A loop tyrosine stands out at this site on the Cupin 2 conserved barrel domain-containing protein from Tardibacter chloracetimidivorans, offering a binder both a backbone to pair with and a ring to lean on. Our binder is a 65-residue miniprotein.

Target sequence: MHRLVFRNDRIDVYSVRMNPGESSVYHRHRRDQLGIVLRSTRSLGQILGSQPQPNLSTRGAISYIPHSTIGALTHRVSTPFGREFWVIGIEFTQPGGPAATRAMAAPDQAVLDFPQGKITRVEIGPGSRQTVSGDLIVALTPGQLTIDREVRPLSLEEGAVKWIGGARARFTNPGRRPASLIVLTLADR

Starting binder: MLYDKIKKNKKAYKLFKKLYKKIGKKYGIDNEQQFAYRLDDIVFPDDPELKKLQEEYKKEVKKLK

Modelled complex:
């Protein structure tokens, strides 16, 4: 359920996916993290030693949780309500620092700032293309990505994660509906 | 790499393989190398045998340098 999809010296990226009726094992989050929601669903979150609590996830919502400042979380997630749970988790290898606080962006909020960097939403109209730049791309919708200095374009599926390391890239939306990307830009050290 | 160090130690690798077999699929990691990075963050509050197995594994890994 926690599939590692990218790792470097700055971030670990996990695709956390559960079928309806599944429960994760108890696991500990020690690092500051982002969560990017790919499926609107209801779930139960249960902190170790506590009662389960309902949680509503909304597709496109983004959360920042500075575990290094507010404390580690040992919990599990259950999906008893008939919908898939799917979140892209990004863990930072370095803490955000003592001023770091929880933050959130609703699906209609374009930017989320936090000590380790920022998240920007990019929407691309049907049949259109747009230049993007940043460190990591998370595709909320399918499309084609052409990275500067790379020969071949990449097809990105929903939930795809691609490190572009500050490069410029062009995203092409071949579909009939708006496309959406999440772009992470890491702060300088 | 931690996984490479684990593989070279018979006792550590046996414990690692037992843990991977029991919980790797449940955690959703289909690769032993990736599982090695996350195993310390998995908690077994209701399974004293897995708890004990994980504690023994951690002891053996601590001997690797």
């Amino acid at each position: 359920m926690h599939r590692l999809v990218f790792r470097n010296d700055r971030i670990d990226v996990y695709s956390v996916r559960m079928n309806p009726g599944e429960s994760s094992v108890y696991h500990r989050h020690r690092r500051d993290q982002l969560g990017i929601v790919l499926r609107s669903t209801r779930s139960l979150g249960q902190i170790l030693g506590s009662q389960p609590q309902p949680n509503l996830s909304t597709r496109g919502a983004i959360s920042y949780i500075p575990h290094s400042t507010i404390g580690a979380l040992t919990h599990r997630v259950s999906t008893p309500f008939g919908r898939e749970f799917w979140v892209i988790g990004i863990e930072f290898t370095q803490p955000g620092g003592p001023a770091a606080t929880r933050a959130m962006a609703a699906p209609d909020q374009a930017v989320l700032d936090f000590p380790q960097g920022k998240i920007t939403r990019v929407e691309i109209g049907p049949g259109s293309r747009q230049t993007v730049s940043g460190d990591l791309i998370v595709a909320l919708t399918p499309g084609q990505l052409t990275i500067d200095r790379e020969v071949r374009p990449l097809s990105l599926e929903e939930g795809a994660v691609k490190w572009i390391g500050g490069a410029r890239a062009r995203f092409t939306n071949p579909g009939r509906r708006p496309a959406s990307l999440i772009v992470l830009t890491l702060a300088d050290r | 790499m931690l996984y490479d160090k684990i593989k070279k130690n018979k006792k550590a690798y046996k414990l690692f393989k037992k843990l991977y077999k029991k919980i790797g699929k449940k955690y959703g990691i289909d690769n032993e190398q990736q599982f090695a990075y996350r195993l310390d963050d998995i908690v077994f509050p209701d399974d004293p045998e897995l708890k004990k197995l994980q504690e023994e594994y951690k002891k053996e890994v601590k001997k690797l340098k």

That tyrosine is the target's Y26, met by binder V43 and P45. Binder Y27 pairs with the target's N-terminal strand at H2, while binder D30, R38 and D41 form salt bridges with target R3, E91 and R30, respectively.

All structures and outcomes here are computed by comparing predicted interfaces, and nothing is measured. Each mutant is built from and judged against the parent, the best design so far. Substitutions always refer to the binder.

## Mutant 1: the two loops

G28->D, I42->F and P45->A together are predicted to be unfavorable for binding. In the parent, G28 grazes target M1, H2 and R3, I42 brushes target V25 and Y26, and P45 rests on target Y26 and L48. The mutant cannot be placed reliably, so its contacts are unknown and the cause is uncertain.

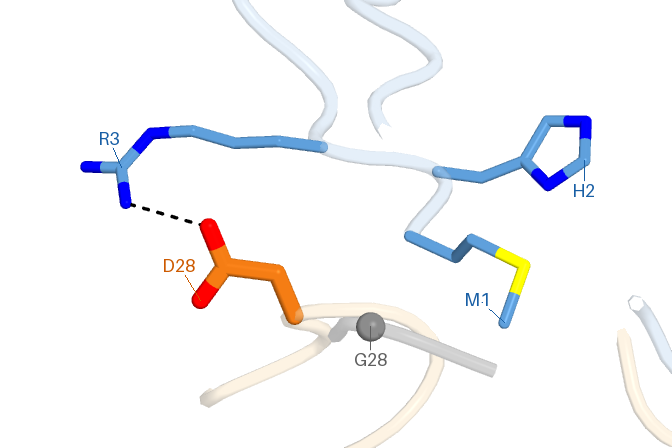
G28->D beside target M1, H2 and R3, with the old side chain in gray, the new one in orange and target residues in blue. Each close-up shows one of several predicted models, with close polar atoms joined by dashes; the text goes by what most predictions agree on, which may be fewer bonds.

## Mutant 2: along helix 3

The Q33->E, Q34->Y and Y37->D substitutions enhance predicted affinity for the target. Position 33 makes no lasting contact either way, and Y34 sits against target L4 as the glutamine does. D37 turns simple packing on target R7 into a salt bridge, while binder R38 leaves target Y14. The charge pair is a plausible explanation, though it is not tested alone. This becomes the parent.

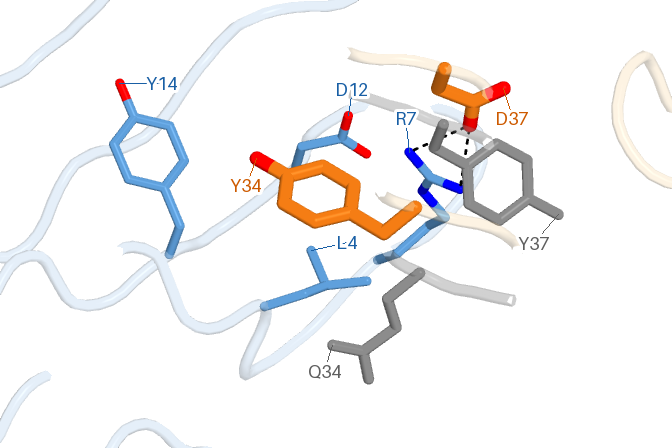
Q34->Y and Y37->D with target L4, R7, D12 and Y14.

## Mutant 3: position 26

K26->I appears detrimental to binding in the model. In helix 2, the lysine lies against target V25, which the shorter, branched isoleucine hardly reaches. Binder V43 gains packing on target Y26, but I29, I42 and P45 each lose a contact, suggesting a wider shift in fit.

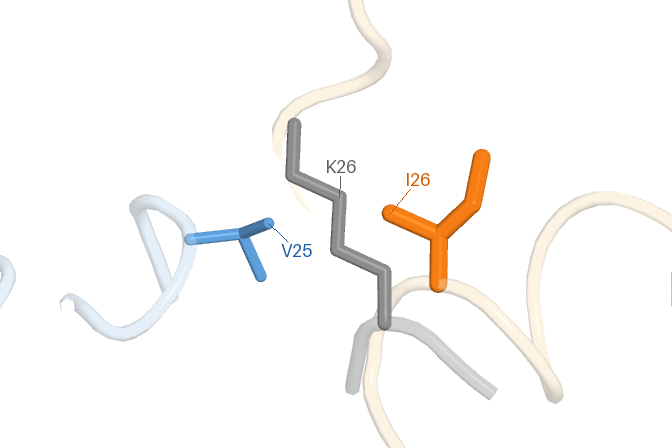
K26->I next to target V25.

## Mutant 4: the loop glycine

Think of G28->L as a neutral edit for predicted binding. Glycine skims target M1, H2 and R3, and leucine skims only M1 and H2. The added bulk seems to find little to grip, and the parent keeps its glycine.

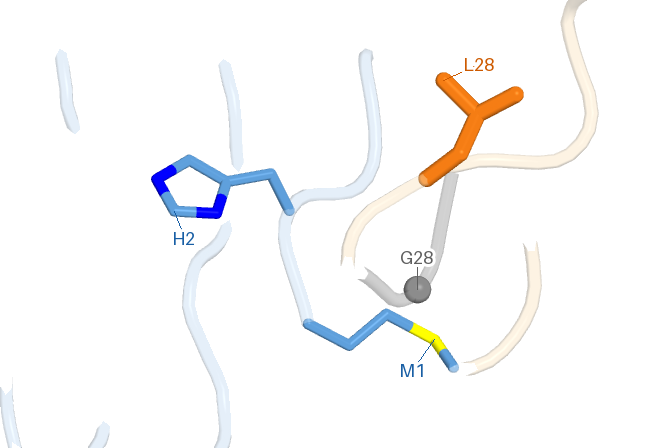
G28->L beside target M1 and H2.

## Mutant 5: one more carbon

V43->I is computed to be unfavorable for binding. This loop residue keeps its backbone hydrogen bond to target Y26 and its packing on T74, and adds packing on Y26. However, binder I29, I42 and P45 lose their hold on target H2, V25 and Y26, respectively. The larger side chain may displace its neighbors.

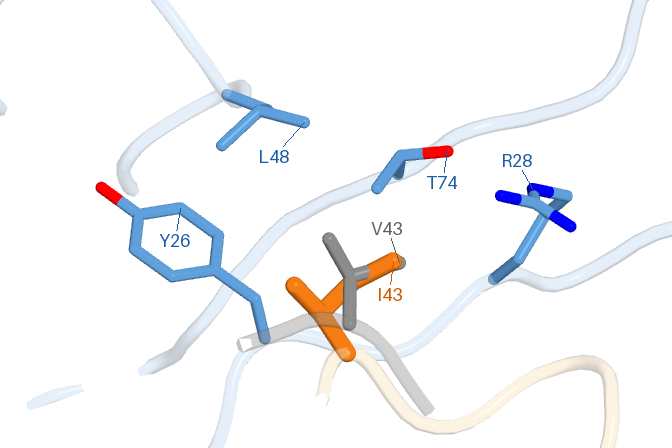
V43->I among target Y26, R28, L48 and T74.

## Mutant 6: arginine to lysine

The R38->K substitution greatly enhances predicted affinity. Both side chains reach from helix 3 to form a salt bridge with target E91, and lysine also comes near the like-charged target R31, so local contacts don't explain the gain. Farther away, binder K26 picks up packing on target M1 and hydrogen bonds to the backbones of H2 and S23. Perhaps the smaller head group lets the binder settle differently. This is the new parent.

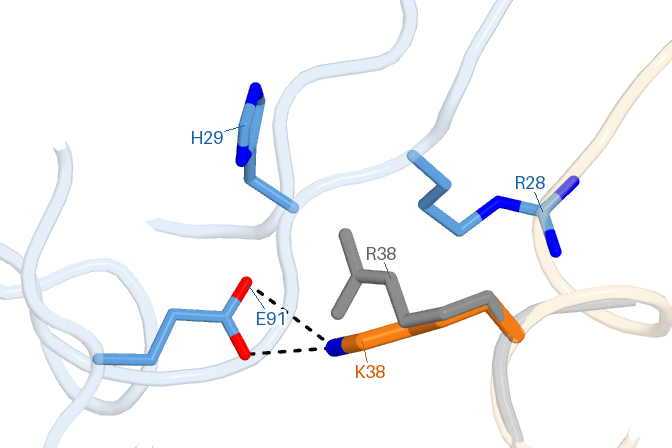
R38->K with target R28, H29 and E91.

## Mutant 7: positions 23, 29 and 34

I23->D, I29->H and Y34->F together appear highly detrimental to modelled binding. Position 23 remains marginal near target V25, binder H29 still lies along target M1 to R3, and F34 adds target Y14 to its L4 contact. But binder K26 and G28 lose their hydrogen bonds to the target backbone, which may outweigh the extra packing.

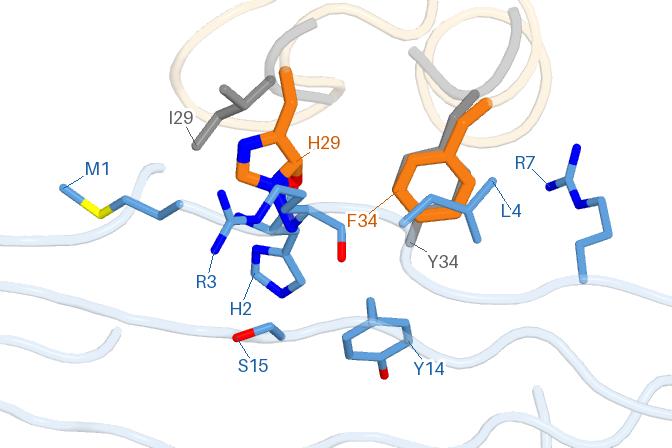
I29->H and Y34->F with target M1 to L4, R7 and Y14.

## Mutant 8: positions 26, 28 and 34

Think of K26->N, G28->S and Y34->I as a major predicted downgrade. Asparagine gives up the lysine's packing and hydrogen bonds, only grazing target M1. Serine loses the glycine's backbone bond to target H2, while I34 stays on L4. Binder Y27 gains a bond to H2, but D30's salt bridge with target R3 disappears, so the N-terminal strand looks less firmly held.

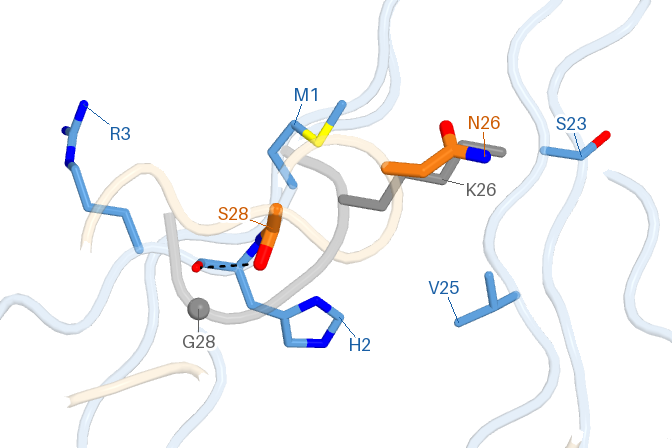
K26->N and G28->S near target M1, H2, R3, S23 and V25.

## Mutant 9: a tyrosine and two leucines

K25->Y, Y34->L and V43->L are predicted to be strongly unfavorable. Position 25 hardly meets target M1 either way. The leucines keep the old contacts, with L34 adding target Y14 and L43 adding target R28. Meanwhile, binder K26 slips off target M1, and I29 and D30 let go of target R3, possibly the greater cost.

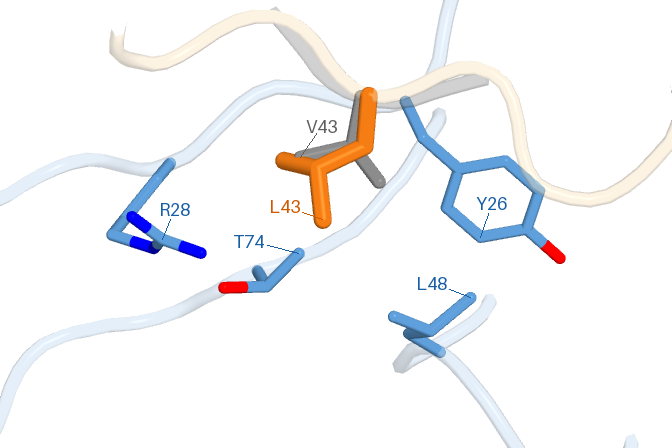
V43->L among target Y26, R28, L48 and T74.

## Mutant 10: positions 29, 38 and 45

The I29->Q, K38->N and P45->I substitutions reduce computed affinity. Glutamine retains only target R3 from the isoleucine's contacts with M1 to R3, and the backbone bond to H2 goes. Short, uncharged N38 loses the salt bridge to target E91, while I45 packs much like proline. Either loss could matter.

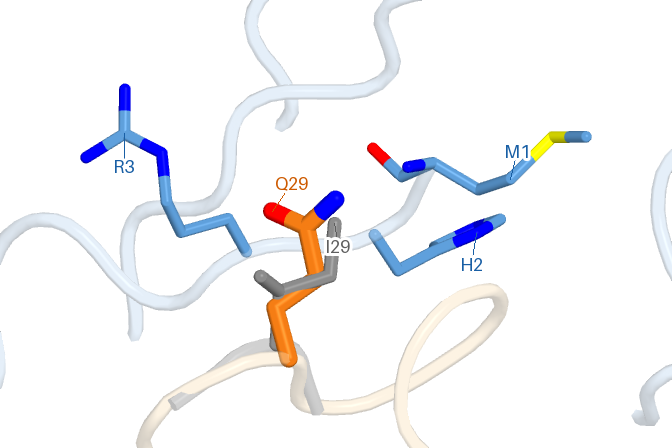
I29->Q beside target M1, H2 and R3.

## Mutant 11: positions 27, 29 and 43

Y27->H, I29->M and V43->G appear severely detrimental in the prediction. The new histidine bonds to the backbone of target H2 but, of the tyrosine's packing on target H2, V25 and H27, keeps only V25. M29 packs on H2 alone. Glycine preserves the backbone bond to target Y26 but has no side chain for T74. Thinner packing is a likely cause, along with lost hydrogen bonds from binder K26.

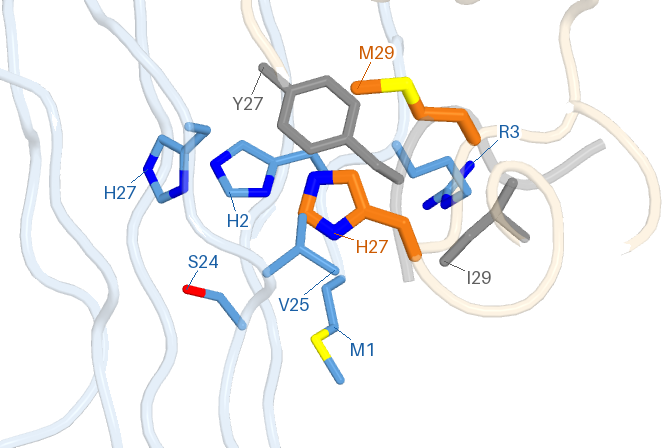
Y27->H and I29->M with target M1 to R3, V25 and H27.

## Mutant 12: adding positive charge

Think of Y34->R, D40->K and I42->L as a steep downgrade to predicted binding. Binder R34 keeps target L4 but presses against R7. Where D40 only brushes target R28, K40 approaches target R30. Position 42 moves from target V25 to H27. Repulsion from the target's arginines probably contributes, and binder K26 again loses its hydrogen bonds.

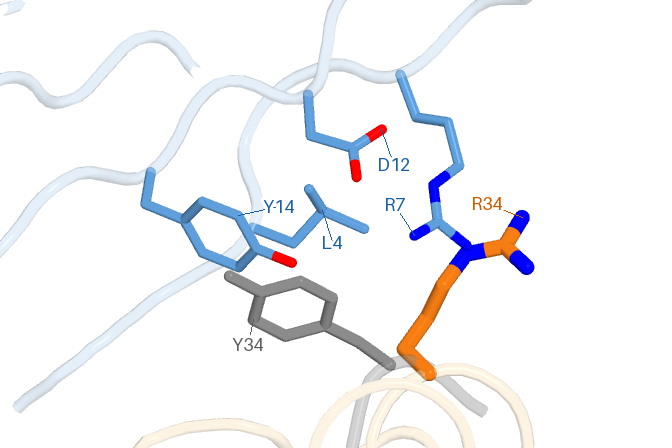
Y34->R with target L4, R7, D12 and Y14.

## Mutant 13: the helix 3 aspartates

D37->E, D40->E and D41->T are expected to be very unfavorable for binding. E37 keeps the salt bridge to target R7, and position 40 drifts from slight contact to nothing steady. T41 retains the backbone bond to target R28 but loses the aspartate's packing and salt bridges with R28 and R30. That missing charge is the natural suspect, though binder K26 also loses contacts.

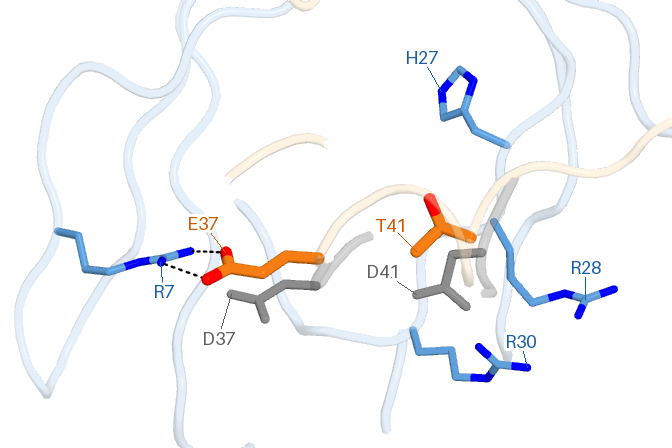
D41->T and D37->E with target R7, H27, R28 and R30.

## Mutant 14: positions 28, 34 and 38

The G28->Q, Y34->H and K38->N substitutions sharply reduce predicted affinity. Q28 trades a backbone bond with target H2 for packing and a hydrogen bond at M1. H34 touches target H2 and Y14 as well as L4. These additions apparently cannot offset the missing salt bridge from position 38 to target E91 and the lost hydrogen bonds of binder K26.

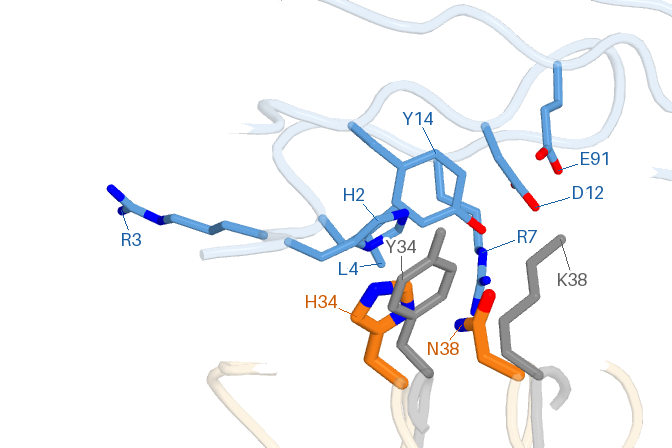
Y34->H and K38->N with target H2, L4, Y14 and E91.

## Mutant 15: positions 27, 29 and 34

Y27->T, I29->E and Y34->V appear very detrimental to computed binding. V34 still meets target L4, but T27 and E29 only graze the N-terminal strand that tyrosine and isoleucine cover. The backbone bonds from positions 26 and 29 to target H2 vanish too. Small or charged side chains seem poorly suited to this loop's packing role.

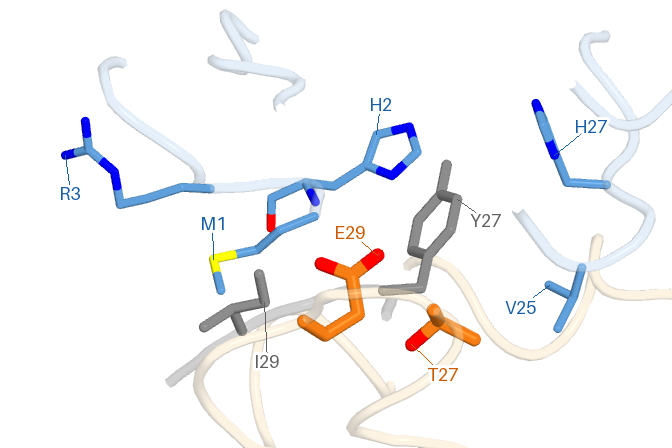
Y27->T and I29->E with target M1 to R3, V25 and H27.

## What this target wants

The best design is mutant 6, carrying Q33->E, Q34->Y, Y37->D and R38->K. It is predicted to bind far better than the starting binder, with a confidently modelled interface.

Final binder: MLYDKIKKNKKAYKLFKKLYKKIGKKYGIDNEEYFADKLDDIVFPDDPELKKLQEEYKKEVKKLK

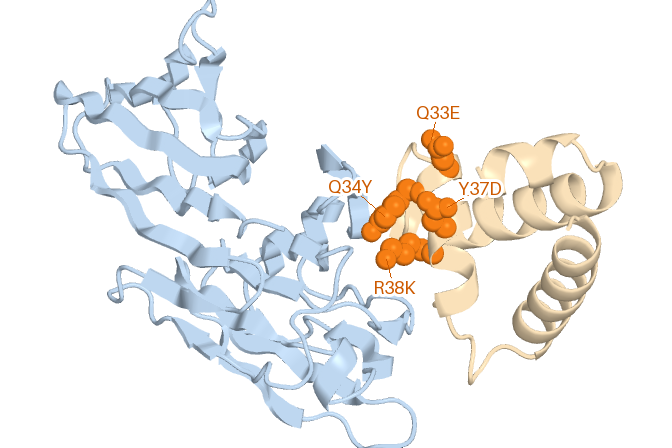
The final complex, with the target in pale blue, the binder in pale orange and side chains that differ from the start as orange spheres.

The predictions favor a close hold on the target's N-terminal strand. Binder K26, G28 and I29 pair with the backbone of target H2, the hydrophobic Y27 and I29 supply packing, and D30 meets target R3. In the other loop, they favor compact nonpolar residues: V43 against target Y26 and T74, flanked by binder I42 and P45.

Along helix 3, the favored pattern is Y34 on target L4, an acid at 37 for target R7, an acid at 41 for target R28 and R30, and lysine over arginine at 38 for target E91. Only the preferences at 26, 38 and 43 rest on single substitutions, so the rest are more tentative.

The models argue against isoleucine at 26 or 43, positive charge at 34 and 40, and removing the charges at 38 or 41. They also warn against extra local packing that comes at the cost of contacts along the target's first three residues.